Researcher: The target is an HNH endonuclease from Enterobacterales: MINQHFLHECFEYSNGALIWKERPAHHFKSKRGFNSFNTQFAGKIAGRCNCRGYWQVGLSGHRLLNHRVIWMMFHGDIPQNYEIDHVNHVKGDNRIENLRLVTHMENGKNQSAGKNNKSGFNGVLKSKEGNRWRAFISVNRKKIHLGSFLTKQAAIQARKSAEIKYGYHANHGGLA

The starting minibinder is: MSASRRAQRAFQRIQRLVQRLYLAEASGDSERAAALREEIREQIREFKELARNADKARFKPQEVFLDGVLEDINQ

Predicted starting complex, target first:
């Protein structure tokens, strides 16, 4: 099963790239497969660019899009009928701050004058261990951990994406 | 292969080189990082020529991205 936890066992994220980690033995059917894969790939960049400009990586018999894997590592499952888009329109620029969750049929409207003027960002906290930032959101009294990020902006993006995903947007903004 | 496809493939190669550069910098491999910076500069020049011959407007976002890369590596 390819979920957020499994992805973090396979990959490390660095500046838009996926890096193969040394994967645990239980990911493999044999000790030979375990040793062969980790000797060849651990510590190396994961994935290749396809003919359409998207990066793809093979995992557990599936071909996965790198930008979807990166988004899932930060935010969890991608809802049905949603896609992950590149903000600057550069396919393969898979930095988390360049990725956004969008629907097939409509884009959420940006607020024309969105303000966080009374507090910092709800659900965004600096980690006790250092310069990492944690994001979370409460849904039906259940706290969902959205991830741990190297920058405040990445954690804010994760929180804002979760707000859209779970319907926390109170106002989709008017056009002026 | 069309000029547009050649430009696209050239861009994709540069993206992989940039990822390798940042990995080399993070690991402190100064010699490899320097070699990658030179290769990236050369490949960006080649990409810009291919993009001009194909469709200048189509590759504008890629050019903006690569100008940022050049700024970073040239400091």
């Amino acid at each position: 099963m390819i979920n957020q936890h499994f992805l973090h066992e396979c990959f490390e994220y660095s500046n838009g790239a996926l890096i193969w980690k040394e994967r645990p033995a239980h990911h493999f059917k044999s000790k030979r497969g375990f040793n062969s894969f980790n000797t060849q790939f651990a510590g190396k960049i994961a994935g290749r660019c396809n003919c359409r400009g998207y990066w793809q990586v093979g995992l557990s018999g599936h071909r996965l899009l790198n930008h979807r894997v990166i988004w899932m590592m930060f935010h969890g499952d991608i809802p049905q009928n949603y896609e992950i888009d590149h903000v600057n329109h550069v396919k393969g620029d898979n930095r988390i701050e360049n990725l956004r969750l969008v629907t097939h049929m409509e884009n959420g409207k940006n607020q024309s004058a969105g303000k966080n003027n009374k507090s910092g960002f709800n659900g965004v906290l600096k980690s006790k261990e250092g310069n990492r930032w944690r994001a979370f959101i409460s849904v039906n009294r259940k706290k969902i951990h959205l991830g741990s990020f190297l920058t405040k902006q990445a954690a804010i993006q994760a929180r804002k994406s979760a707000e859209i995903k779970y319907g926390y947007h109170a106002n989709h903004g008017g056009l002026a | 292969m069309s000029a547009s496809r050649r430009a696209q493939r050239a861009f994709q190669r540069i993206q992989r080189l940039v990822q390798r550069l940042y990995l080399a910098e993070a690991s402190g491999d100064s010699e490899r990082a320097a070699a990658l910076r030179e290769e990236i500069r050369e490949q960006i020049r080649e990409f810009k020529e291919l993009a001009r011959n194909a469709d200048k407007a189509r590759f504008k976002p890629q050019e903006v991205f690569l100008d940022g890369v050049l700024e970073d590596i040239n400091q």

Modeller: Every structure and outcome here is a computed prediction, with no lab measurement behind it.

Researcher: Does a binder with R16I and R20P retain, exceed or fall short of the starting design's predicted binding?

Modeller: It falls far short. In the binder's first helix, R16 originally rests against target W55, while R20 grazes target I45. The variant cannot be placed reliably on the target. Proline tends to break helices, a plausible cause, though its effect cannot be separated from that of R16I.

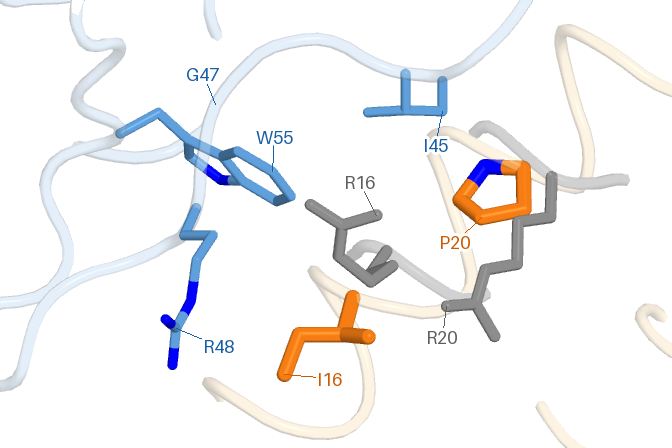
R16I and R20P near target I45 and W55, with old side chains gray, new ones orange and target residues blue. In every panel, a dashed line is a polar contact in that particular model; the text follows the consensus of the predictions, so the two can differ.

Researcher: Give me a call on R16K, Q19N and F65E: keep, cut or indifferent?

Modeller: Cut; predicted binding is far worse, with no dependable pose. Binder Q19 lies against target A17, I45 and W55, which the shorter asparagine may struggle to reach. Binder F65, in the third helix, meets target D93, where glutamate could be repelled.

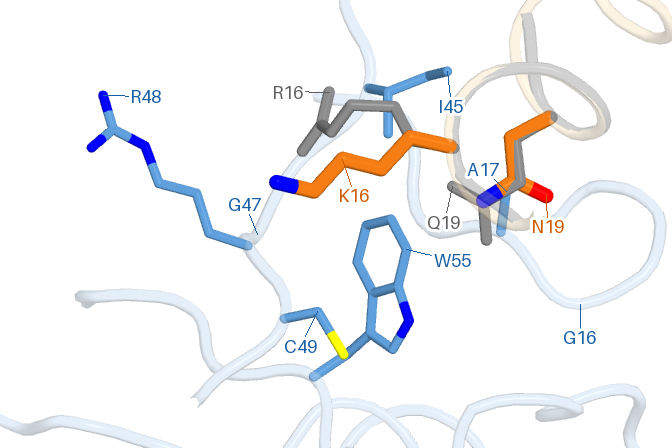
Q19N and R16K overlaid on the earlier pose, near target A17, I45 and W55.

Researcher: How does a design with F11Y and F65L bind compared with the start?

Modeller: Much more weakly, by prediction. The original rings, binder F11 in the first helix and F65, contact target V90 and D93 respectively. One change adds a hydroxyl and the other removes a ring, but without a trustworthy pose the contacts cannot tell us which matters.

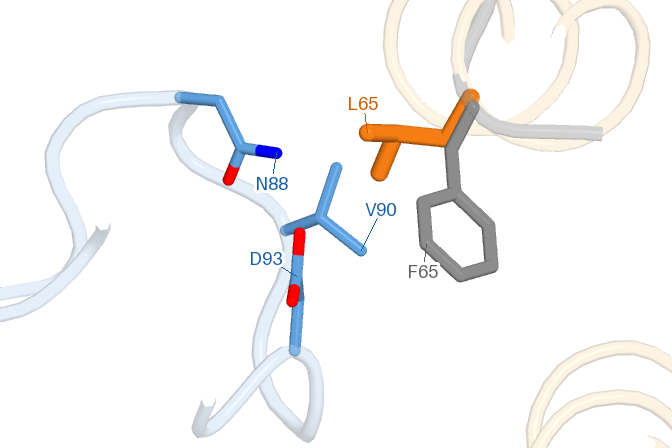
F65L overlaid on the earlier pose, near target N88, V90 and D93.

Researcher: Are Q15N, R16L and F65R likely to harm binding?

Modeller: Yes, severely, according to the prediction. Binder Q15, in the first helix, hydrogen-bonds to the backbone of target K91 and touches target G92. Shortening it might break that bond, while the other changes alter the side chains facing target W55 and D93. Where this variant sits is uncertain.

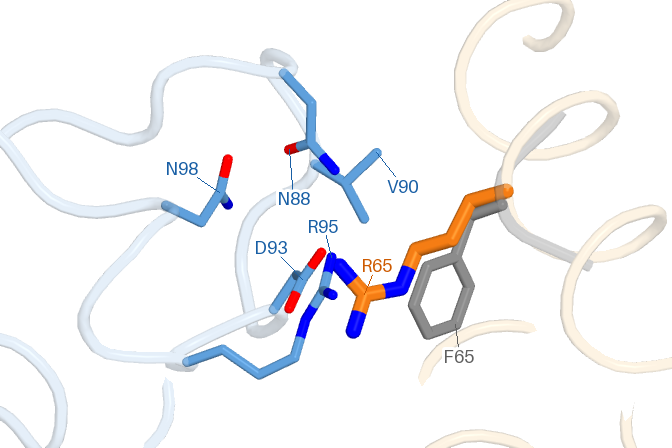
F65R overlaid on the earlier pose, near target D93 and R95.

Researcher: Suppose Q12N and Q19G were present. Would this be a poorer binder?

Modeller: Yes, a far poorer one is expected. Binder Q12, also in the first helix, touches target C49 and hydrogen-bonds to the backbone of target N50. Asparagine may not reach as far, while glycine removes the side chain facing target W55 and could loosen the helix. No convincing complex emerges.

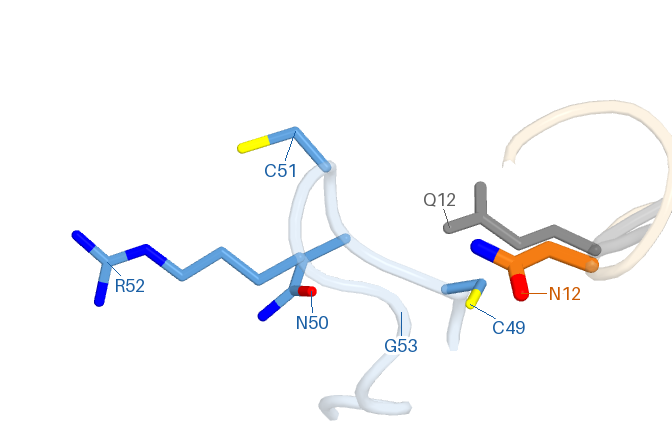
Q12N overlaid on the earlier pose, near target C49 and N50.

Researcher: Following Q12K and F65L, how does the binder compare with the start?

Modeller: Its computed binding is far worse, and its placement is unresolved. Lysine puts a charge where a neutral amide meets the target backbone. F65L has now appeared in two poor designs, but never alone, so its share is unknown.

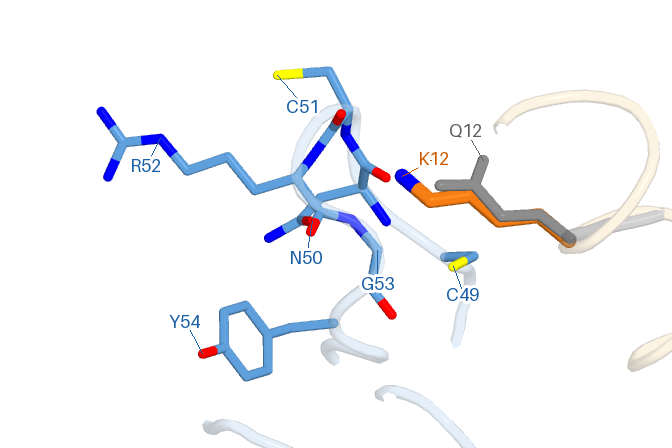
Q12K overlaid on the earlier pose, near target C49, N50 and R52.

Researcher: Do Q8Y and Q15N together retain, exceed or fall short of the starting binding?

Modeller: They fall far short in the prediction. Binder Q8, early in the first helix, hydrogen-bonds to the backbone of target C51, as binder Q15 does at target K91. Replacing both may remove anchors this design needs, though no reliable pose confirms it. The start remains the best design so far.

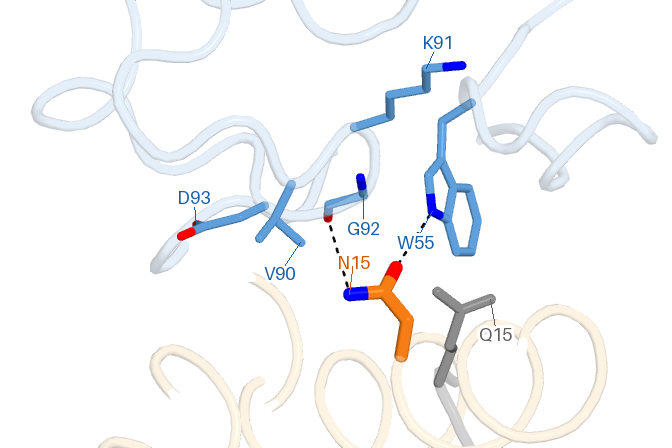
Q15N near target K91 and G92.

Researcher: Your call on Q19L and Y22R: keep, cut or indifferent?

Modeller: Keep both; predicted binding improves greatly, making this the best design so far. Binder L19 sits against target A17 and W55, a nonpolar patch that plausibly suits leucine better than glutamine. A turn further along the helix, Y22 simply rests on target N15, whereas R22 also hydrogen-bonds to that residue's backbone and contacts target R95, despite their like charges. Either change, or both, could supply the gain.

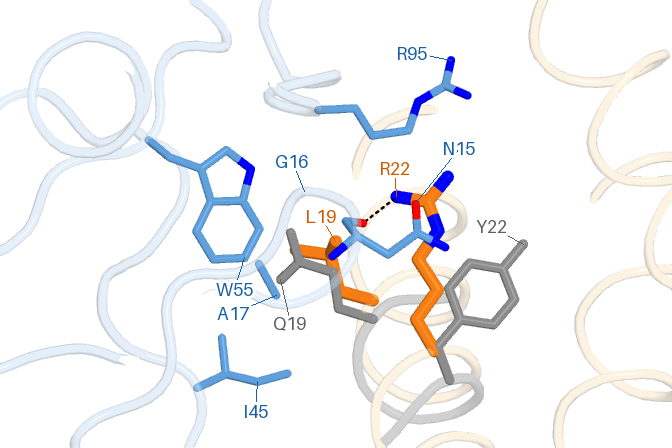
Q19L and Y22R near target N15, A17, W55 and R95.

Researcher: How does that design bind with R22Q, L23R and Q62F added?

Modeller: Far more weakly, as modelled, with no settled pose. Binder L23 lies against target I19 and I45, an unwelcoming place for arginine's charge. R22Q may also sacrifice the bond to target N15. Binder Q62, in the third helix, only brushes target V90 beforehand.

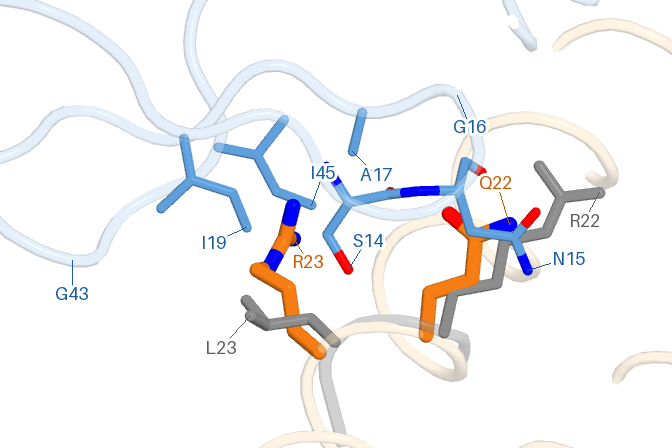
R22Q and L23R overlaid on the earlier pose, near target N15, I19 and I45.

Researcher: Are F11I, R16S and R22N likely to be harmful?

Modeller: Yes, predicted binding drops sharply. All shrink binder side chains, which may leave gaps near target V90, W55 and N15. The variant's position is too uncertain to check this.

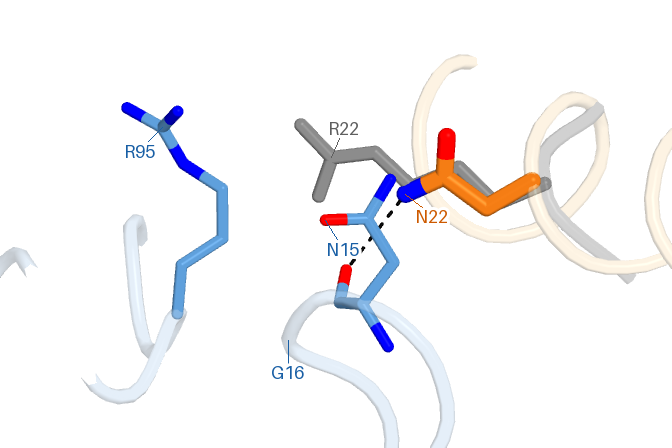
R22N near target N15, G16 and R95.

Researcher: Would Q15N with R22K make a poorer binder?

Modeller: Yes, a much poorer one, by prediction. Binder Q15 touches target G92 at this stage, and asparagine has less reach. Lysine keeps binder R22's charge but lacks its flat, hydrogen-bonding guanidinium group. With no credible pose, either explanation stays open.

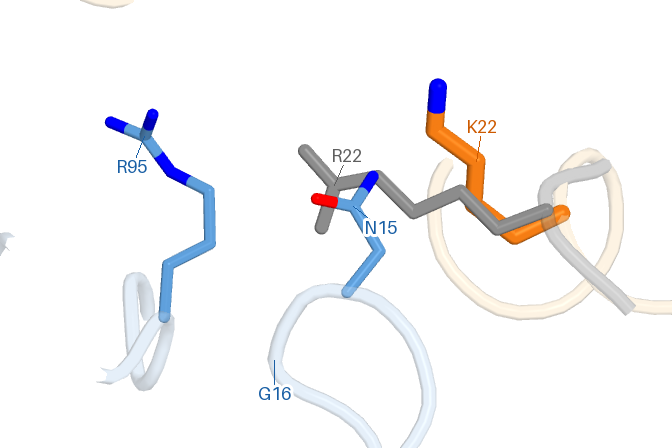
R22K near target N15, G16 and R95.

Researcher: Following P61E and F65Q, how does the binder compare with the best design so far?

Modeller: It is predicted to bind better, and both changes carry forward. In the third helix, P61's contact with target H89 gives way to a salt bridge from E61 to target R52. In place of F65's contact with target D93, Q65 hydrogen-bonds to the backbones of target R52 and K91 and leans on K91. An acid and an amide seem well matched to these positively charged loops.

The binder also shifts. Its F11 trades target V90 for G53, its Q15 moves from target G92 to C49, and its Q12 exchanges packing against target C49 for a bond to that residue's backbone.

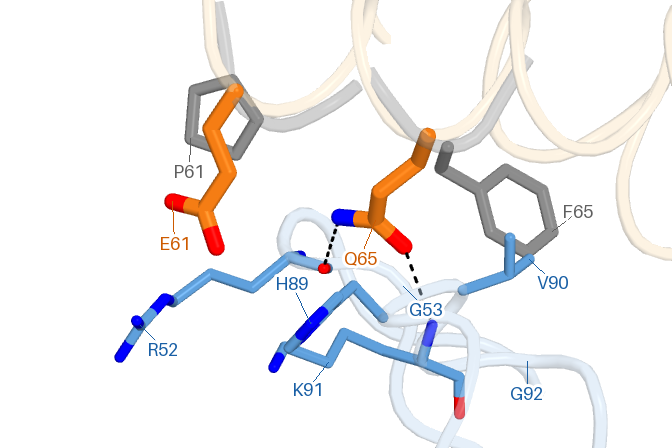
F65Q and P61E near target R52, H89 and K91, with the old binder overlaid on the new pose.

Researcher: Do Q8F and R22L retain, exceed or fall short of that design's binding?

Modeller: They fall far short, as computed, and no clear pose remains. Beforehand, binder Q8 touches target C51, and binder R22 lies against target N15 and R95. Leucine removes the like-charge pairing but may fit those polar neighbours poorly. Q8F could contribute too.

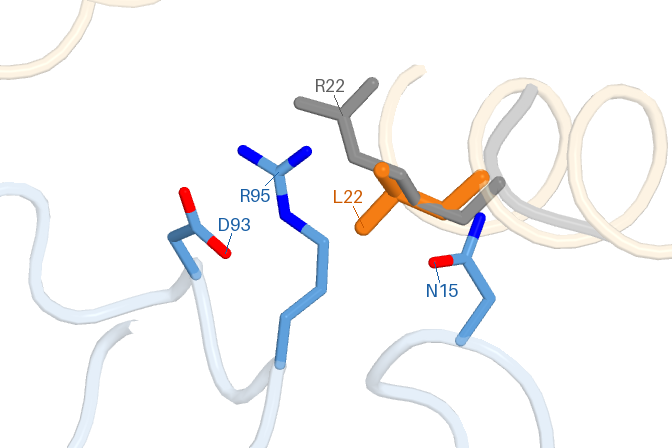
R22L overlaid on the earlier pose, near target N15 and R95.

Researcher: Keep, cut or indifferent on F11I, Q15N and D72N?

Modeller: Cut; predicted binding worsens greatly. Binder F11 covers target C51, R52 and G53, whereas I11 makes no lasting contact. In the third helix, D72's salt bridge to target R95 gives way to glancing contacts from N72. Binder N15 still touches target C49.

Binder Q62 and Q65 also lose their bonds to the backbones of target C51 and R52 respectively, although Q65 gains one at target H89. Losing the ring may unsettle this region.

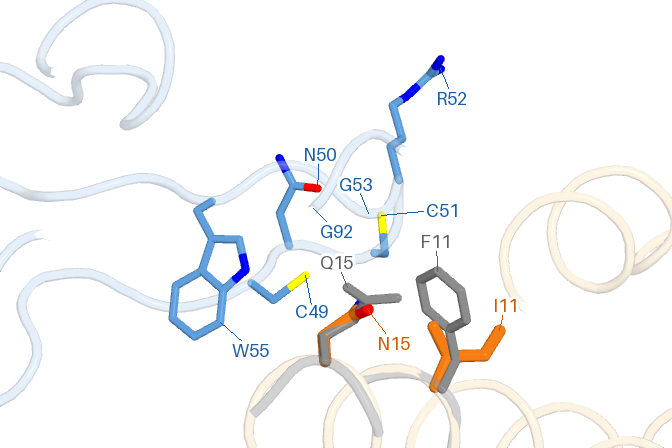
Q15N and F11I near target C49, C51, R52 and G53.

Researcher: How does a design with Q8Y, Q15N and D72Q bind compared with the best design so far?

Modeller: More tightly, by prediction, so all three changes carry forward. Binder Y8 and N15 preserve the contacts with target C51 and C49 respectively. Binder Q72 replaces the salt bridge to target R95 with a hydrogen bond to target D93, so that bridge appears dispensable. Q8Y and Q15N fare very badly in the starting design; the intervening changes or D72Q may make the difference. The contacts alone don't explain the gain.

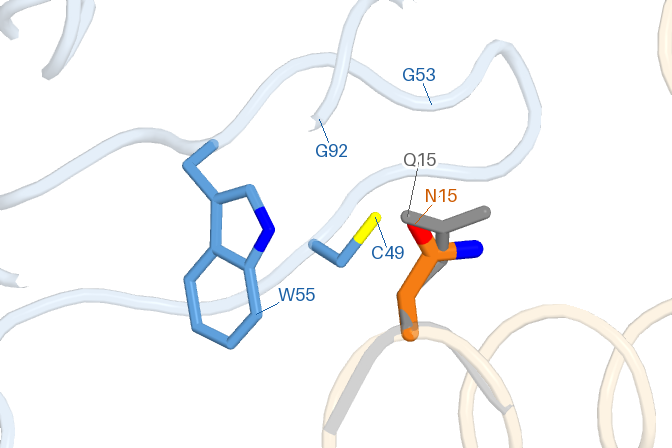
Q15N near target C49, G53 and W55.

Researcher: Are R13K, A26G and E38A likely to be harmful?

Modeller: No, they are predicted to be about neutral, and they are not kept. Binder positions 13 and 38, in the first and second helices, make no persistent target contact before or after, and position 26 only skims target N15 either way. Binder L23 gains contact with target S14, while binder Q72 loses its bond to target D93.

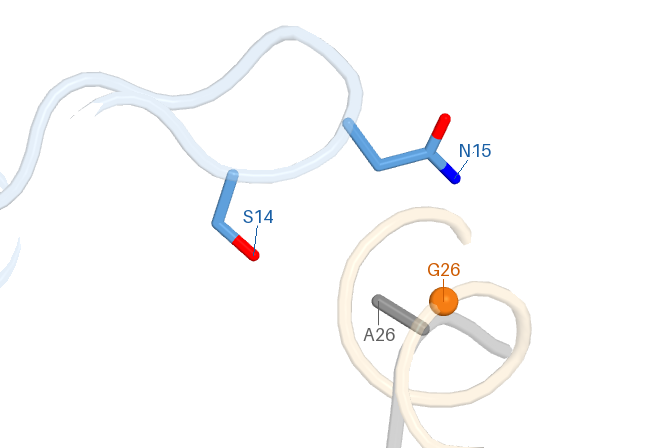
A26G near target S14 and N15.

Researcher: Which design is best overall?

Modeller: The one carrying Q8Y, Q15N, Q19L, Y22R, P61E, F65Q and D72Q. It has a confidently modelled interface and far better predicted binding than the start.

Its sequence is: MSASRRAYRAFQRINRLVLRLRLAEASGDSERAAALREEIREQIREFKELARNADKARFKEQEVQLDGVLEQINQ

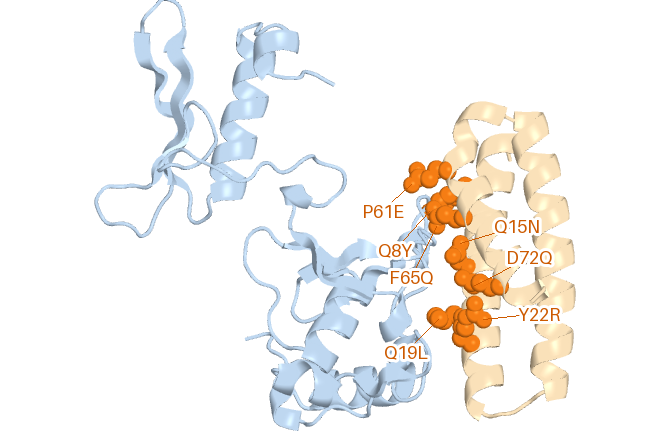
The final complex, with the target pale blue, the binder pale orange and side chains that differ from the start as orange spheres.

Researcher: What does this target want from a binder?

Modeller: On the binder's first helix, the predictions favor phenylalanine at 11 over target C51, R52 and G53, and leucines at 19 and 23 against the nonpolar patch of target A17, I19, I45 and W55. They also favor glutamine at 12 bonding to the target backbone and arginine at 22 beside target N15. Binder Y8 and N15 fit against the target's cysteines, but their success depends on context.

On the third helix, they favor polar side chains: glutamate at 61 pairing with target R52 and K91, and glutamines at 62 and 65 bonding to target loop backbones. Glutamine at 72 can reach target D93, though that bond seems less important.

The predictions argue against proline or glycine in the middle of the first helix, a charge at 23, losing the ring at 11, and replacing R22. Since every design combines changes, these preferences for single positions remain inferences.